The target was a HEPN domain-containing protein from Pyrobaculum.

Target sequence: MAYCGNALYELERARVSLRGRSPDDLLDAARRVLRAYYYLRGIDPGYALVSLAESALADERLSDLVKAVGLLSLARAYGARRSLVDSARKIVESRCMEVQREYEERCK

Starting nanobody, numbered sequentially rather than by an antibody scheme: QVQLVESGGRLVQTGGSLRLSCAASGDINDDYILGWFRQAPGKEREFVAAIWLRYGITYYADSVAGRFTISRDNAKNTVALQMNSLKPEDTAIYYCAAFDVFPDPGNNPYWGQGTQVTVSS

Backbone model:
Amino acid sequence: MAYCGNALYELERARVSLRGRSPDDLLDAARRVLRAYYYLRGIDPGYALVSLAESALADERLSDLVKAVGLLSLARAYGARRSLVDSARKIVESRCMEVQREYEERCK
Amino acid sequence: QVQLVESGGRLVQTGGSLRLSCAASGDINDDYILGWFRQAPGKEREFVAAIWLRYGITYYADSVAGRFTISRDNAKNTVALQMNSLKPEDTAIYYCAAFDVFPDPGNNPYWGQGTQVTVSS
């Protein structure tokens, strides 16, 4: 698998970012989980990351991650209620675990 | 540069309906979220509703969920807020805002000038 190293790197960085609690930390984590998702499909997500989020919306396991990115952007712009940020964090954590499992299935 | 122009604010009776519109122009793309915020006299500006242009994903404050609907016009960079079952508590200046989902450093929201909505008893 051509991008297994890139996928693992993004997943490791996402877990570091998930130790934080700010919208910026969670946005970084969410972006990295999406990048890992595309690396596991043989795609370098550079510019295409935005366009490829449509494919993640079609995947029931990842569609709420894309929604959470929008929520976190809103939270960053206006100072979110803590409960909203916590809900988005749970989504990002859950999707990170699922993409990590996919990494182990495809790359080990 | 993004420019936002709101329209549609007026006086309306309790229980009535009103449709606000926001036309966006300039360097806007589909990875912007366009939204509505409101500010009543003596209160902080609060979130009302937003839409992520690329995906059509919508977000609502609890206080308006089920009564308000945000939508976009795909022919233009225009978003609308349909407000039903209006209450006196909805009286406020309504502002359109736009912000980038994946911002570069220093990226700040753009704001319109606002449109007044008044809901009478």

All structures and effects described here were predicted, and none was measured.

The first design combined Y55R and I57Y in the nanobody's CDR2. Tyr55 had hydrogen-bonded to the backbone of target Val50 and lain against Ala53, Glu54, Leu57 and Val66, while Ile57 had touched target Lys67. Predicted binding was greatly reduced, and the starting sequence remained the working design. No reliable pose emerged. A charged arginine may have suited this largely nonpolar patch poorly, although either substitution could have been responsible.

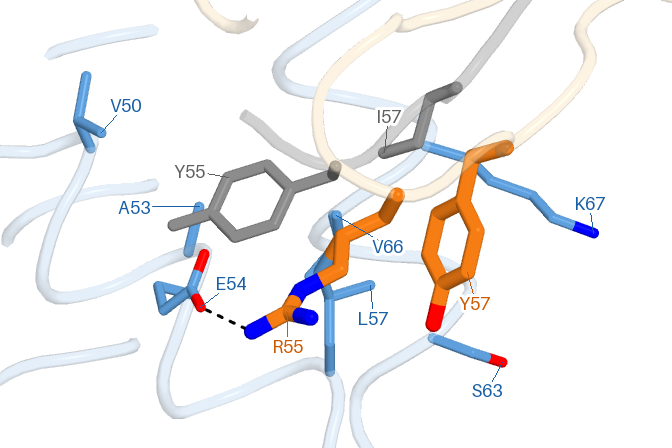
Y55R and I57Y near target Val50, Leu57, Val66 and Lys67, with old side chains gray, new ones orange and target residues blue. In every panel, a dashed line is a polar contact in that particular model; some don't hold up in repeat predictions, and the text doesn't count them.

Y55D alone replaced the same tyrosine, exchanging its ring and its bond to the target's Val50 backbone for a short acid. This design came out far behind in the prediction and could not be placed with confidence. Aspartate is costly to strip of water, and it was probably unwelcome beside the target's Leu57, Val66 and negatively charged Glu54.

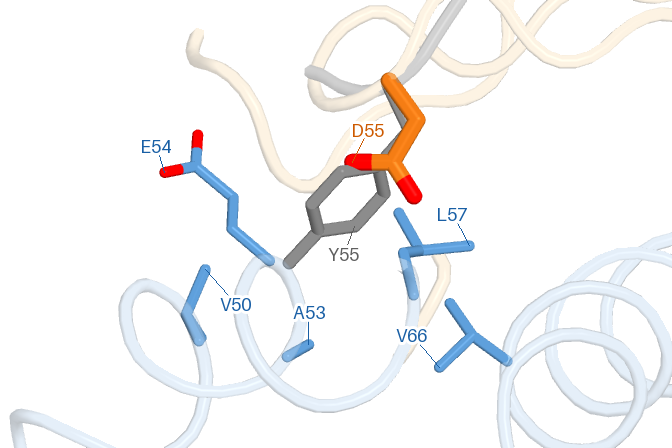
Y55D overlaid on the earlier pose, with target Val50, Ala53, Glu54, Leu57 and Val66.

I57F and Y59M were tried together in CDR2. Ile57 had rested on target Lys67, and Tyr59 had hydrogen-bonded to that residue's backbone while covering target Gly70 and Leu71. The modelled interface deteriorated sharply, leaving no dependable pose. Methionine lacks both the flat ring and the hydroxyl of tyrosine, a plausible cause that this pair did not isolate.

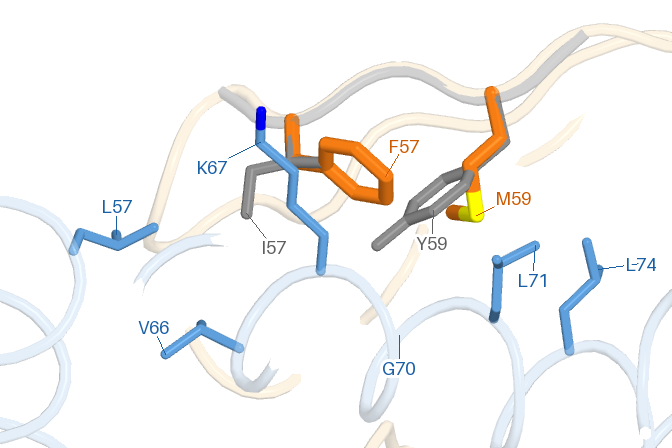
Y59M and I57F overlaid on the earlier pose, near target Val66, Lys67, Gly70 and Leu71.

The next design paired D31L in CDR1 with W52N in CDR2. Asp31 had touched target Val50, and Trp52 had spread over target Val66, Val69 and Gly70. The pair was predicted to impair binding severely, and the new contacts could not be established. Glycine leaves a shallow hollow on a helix that a broad ring can fill, so the small, polar asparagine was the likelier culprit.

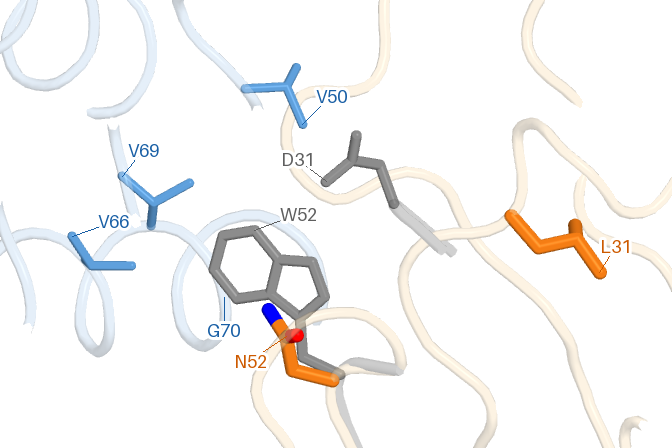
W52N and D31L overlaid on the earlier pose, with target Val50, Val66, Val69 and Gly70.

W52L put leucine in place of the same tryptophan, while F102Y added a hydroxyl to a CDR3 ring that had contacted target Val50 and Val69. Predicted binding was much reduced, with no trustworthy pose. Leucine may have been too small to cover the surface around target Gly70, or the hydroxyl may have been awkward among the valines.

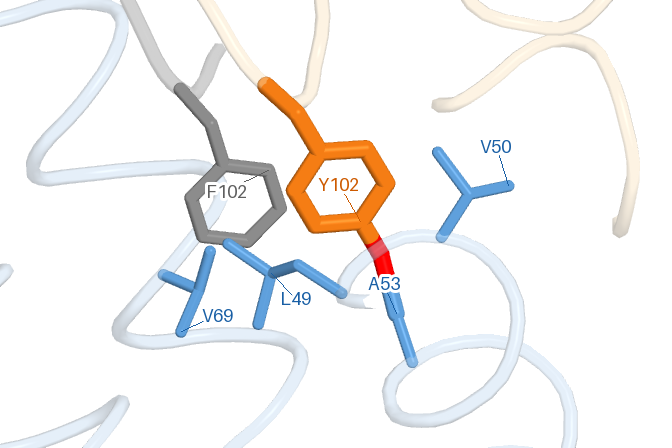
F102Y with target Leu49, Val50, Ala53 and Val69.

Another design brought together Y55T, I57F and G106I. Tyr55 had spanned the target patch from Val50 to Val66, Ile57 had met target Lys67, and Gly106 in CDR3 had made no lasting contact. The modelled interface improved, and this became the working design. Thr55 touched only target Leu57, Phe57 reached target Val66 as well as Lys67, and Ile106 grazed target Arg76. Tyr55 and its hydrogen bond were therefore dispensable in this setting. The ring at 57 may have taken over part of its packing beside a small, uncharged neighbour, but no single substitution could be credited.

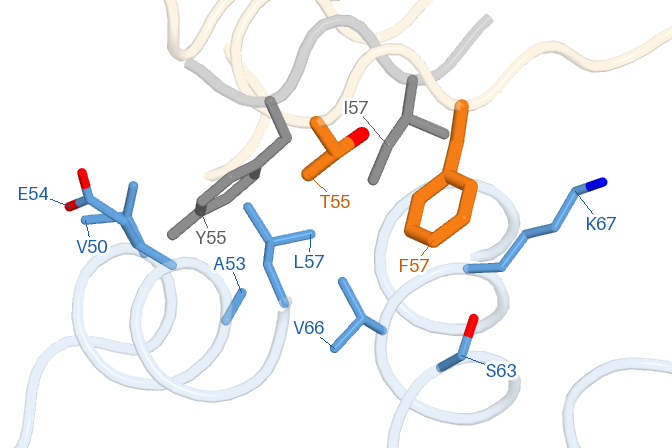
Y55T and I57F near target Val50, Leu57, Val66 and Lys67.

On this background came Y59K and F102W. Tyr59 had bonded to the target's Lys67 backbone and lain along Gly70, Leu71 and Leu74, while Phe102 had met target Leu49, Val50 and Val69. The design fell far behind in the prediction, and its placement was uncertain. Lysine would have brought charge onto a nonpolar surface, and tryptophan may have been too bulky for the phenylalanine's site.

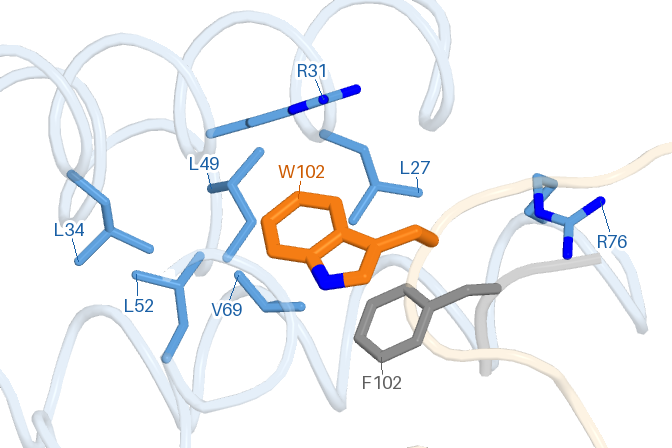
F102W with target residues including Leu49, Leu52, Val69 and Arg76.

D31M and T55L introduced larger nonpolar side chains where Asp31 had brushed target Val50 and Thr55 had touched target Leu57. Predicted binding was essentially unchanged, and neither substitution was kept. Met31 settled against target Val50, and both Leu55 and Phe57 contacted target Leu57. Extra nonpolar contact in this region apparently offered little.

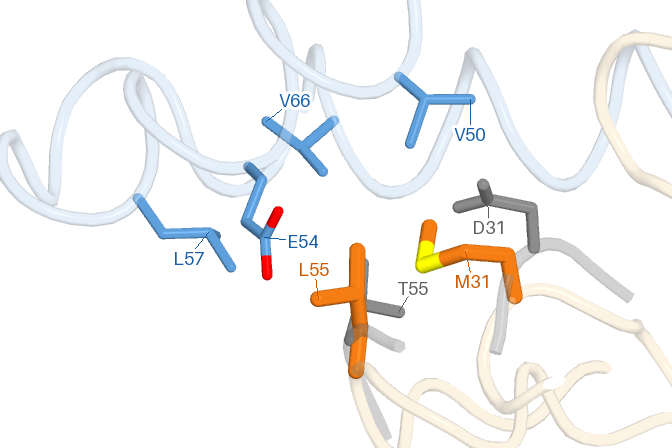
T55L and D31M with target Val50, Glu54, Leu57 and Val66.

P103S replaced a CDR3 proline that had leaned on target Arg76. The substitution was predicted to improve binding and joined the working design. Ser103 only skimmed Arg76, which was now met by binder Pro105, and Phe102 lost its contact with target Val69. These exchanges did not clearly explain the gain, though freeing the backbone from the proline ring may have let the loop settle more comfortably.

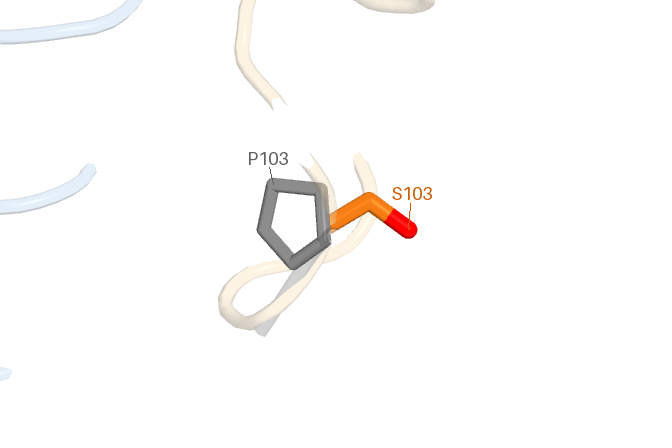
P103S with the old binder overlaid on the new pose and no target residue near enough to draw.

F99Q and F102Y then added polar groups to CDR3. Phe99 had sat among target Ser73, Leu74, Ala77 and Tyr78, and Phe102 against target Val50 and Ala53. The design came out behind in the prediction and was dropped. Gln99 retained only Ala77 and Tyr78, while Tyr102 touched target Leu49 and Val50. Binder Ile33 reached target Leu74, and the Ser103 backbone bonded to target Arg76. Lost ring packing at 99 may have outweighed these additions, although the hydroxyl at 102 could also have contributed.

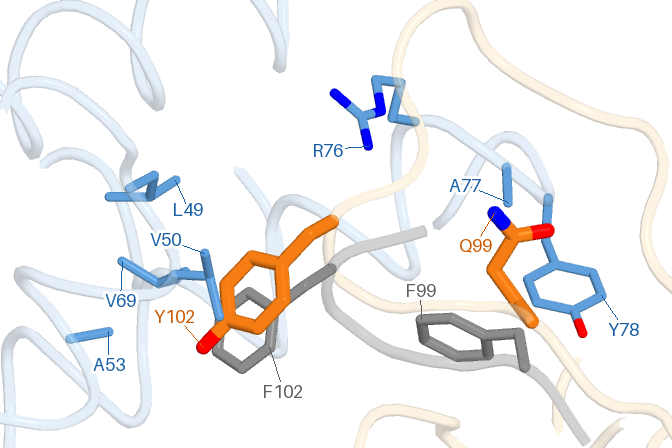
F99Q and F102Y near target Leu49, Val50, Ala77 and Tyr78.

F99H changed the same phenylalanine beside target Ser73 and Tyr78, and D100P replaced a neighbour with no steady target contact. Predicted binding was improved, and both entered the working design. His99 preserved the packing on target Ser73, Leu74, Ala77 and Tyr78 and added hydrogen bonds to Tyr78 and to the backbone and side chain of Ser73. Pro100 made no stable contact. Binder Ile33 gained target Leu74, while the Val101 backbone lost its bond to target Ser73. Histidine probably suited this partly polar site by offering a flat ring that could also form hydrogen bonds, though proline may have helped by stiffening the loop.

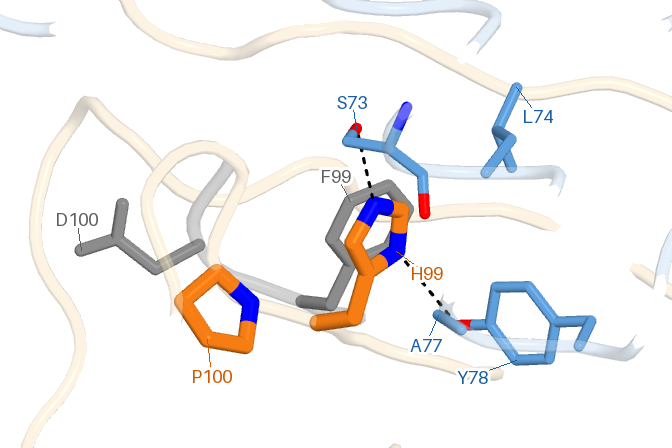
F99H and D100P with target Ser73, Leu74, Ala77 and Tyr78.

A50K lengthened a CDR2 residue whose methyl group had touched target Leu74. The modelled interface deteriorated greatly, and no convincing pose remained. There was probably neither room for lysine against this nonpolar part of the helix nor a partner for its charge.

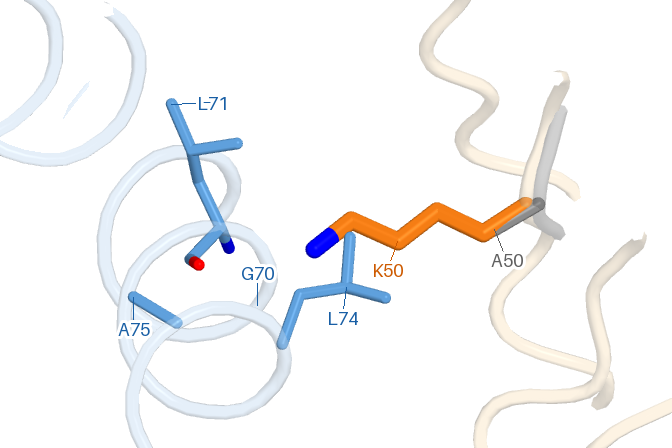
A50K overlaid on the earlier pose, with target Gly70, Leu71, Leu74 and Ala75.

A97I enlarged an alanine at the base of CDR3 that had contacted target Tyr78. It was predicted to impair binding and was not retained. Ile97 still met Tyr78, but distant contacts shifted: binder Arg54 moved from target Leu57 to Glu54, Asp31 left the vicinity of target Glu54 for Val50, and Phe102 lost target Ala53. The branched side chain may have nudged the whole nanobody out of its closer fit.

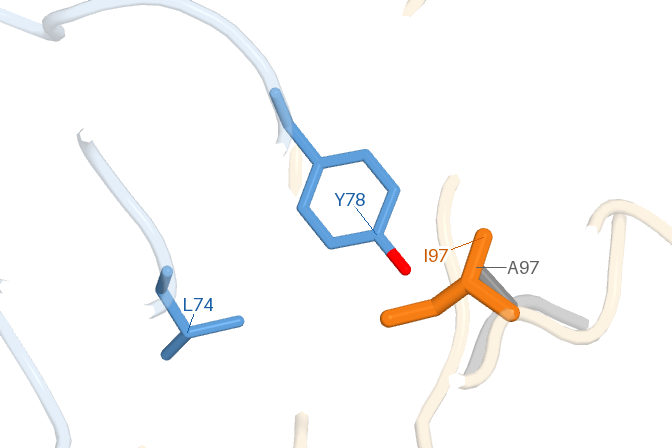
A97I with target Leu74 and Tyr78.

T55I, Y59L and F102Y were combined next. Thr55 had touched target Leu57, Tyr59 had bonded to the target's Lys67 backbone and covered the helix as far as Leu74, and Phe102 had met target Leu49, Val50 and Ala53. Predicted binding dropped steeply, without a reliable pose to inspect. Loss of the Tyr59 ring and hydroxyl was again a reasonable suspect, but the other substitutions could not be cleared.

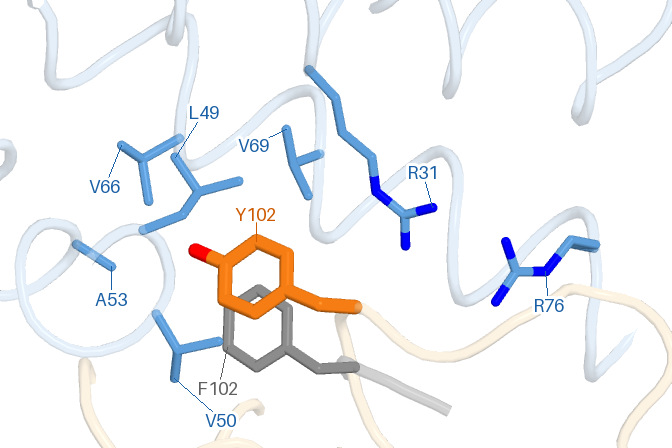
F102Y near target Leu49, Val50, Ala53 and Val69.

A further design carried F57W, A98V and F102L. Phe57 had lain on target Val66 and Lys67, the Ala98 backbone had bonded to target Tyr78, and Phe102 had covered target Leu49, Val50 and Ala53. It came out far behind in the prediction, its binding geometry unresolved. Added bulk at 57 or 98 could have disturbed the fit, as could removing the ring at 102.

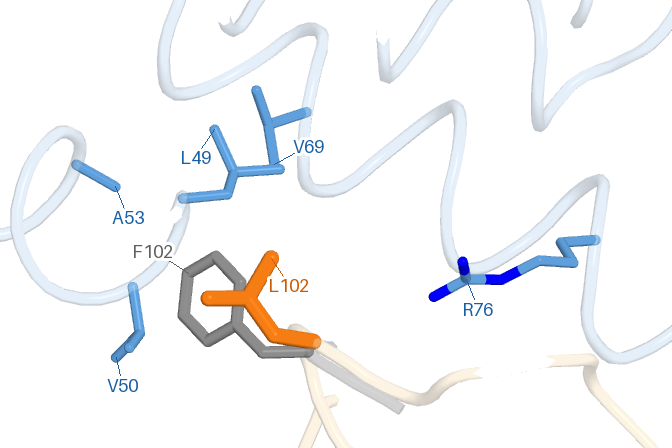
F102L overlaid on the earlier pose, with target Leu49, Val50, Ala53, Val69 and Arg76.

Y59Q and P105D replaced the tyrosine lying along target Lys67, Gly70, Leu71 and Leu74 and a CDR3 proline that by now had no persistent contact. Predicted binding was greatly reduced, and the working design stood. Gln59 lay at a different site, bonding to the backbone of target Gly79 and touching Ala80. Binder Asp104 formed a salt bridge with target Arg31, but Ala50 left target Leu74, and hydrogen bonds from Thr58 to target Lys67 and from His99 to target Ser73 disappeared. The nanobody appeared to have shifted, perhaps because Tyr59 no longer held it in register.

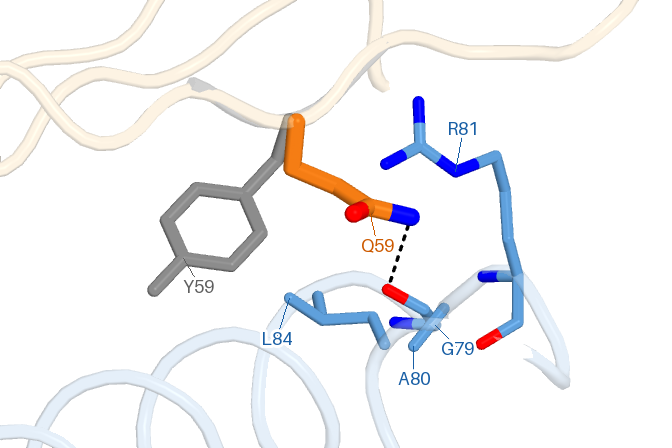
Y59Q with the old binder overlaid on the new pose, near target Gly79, Ala80, Arg81 and Leu84.

The best design overall carried Y55T, I57F, F99H, D100P, P103S and G106I. It came out far ahead of the starting nanobody in the prediction, and its interface was modelled with confidence.

Final sequence: QVQLVESGGRLVQTGGSLRLSCAASGDINDDYILGWFRQAPGKEREFVAAIWLRTGFTYYADSVAGRFTISRDNAKNTVALQMNSLKPEDTAIYYCAAHPVFSDPINNPYWGQGTQVTVSS

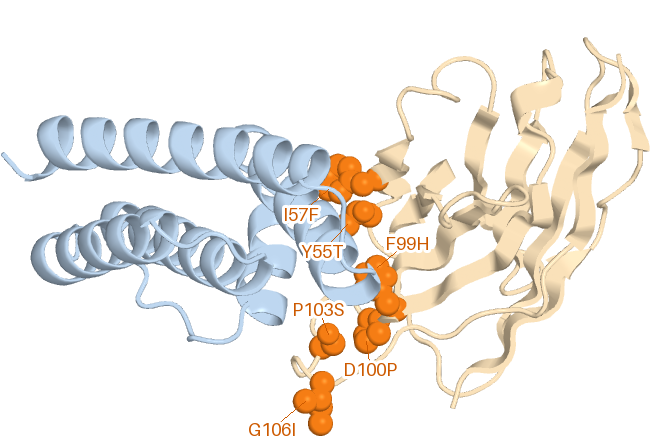
The whole final complex, with the target pale blue, the binder pale orange and side chains that differ from the start as orange spheres.

The predictions favored a binder that laid flat rings along the target's largely nonpolar helices: Trp52 over target Val66 and Gly70, Tyr59 along target Lys67 to Leu74 with a hydrogen bond to the backbone, and Phe102 against target Leu49, Val50 and Ala53. Every design that replaced one of these fell behind, although each also carried other substitutions. Near target Ser73 and Tyr78, the preferred residue at binder position 99 was a ring able to form hydrogen bonds, histidine, accompanied by Pro100. Near target Leu57, Val66 and Lys67, an uncharged threonine or leucine at binder position 55 served well alongside Phe57, and serine was favored over proline at 103. The predictions argued against charge at binder position 55 and against bulky replacements for Ala50 and Ala97, whose small side chains sat close to target Leu74 and Tyr78.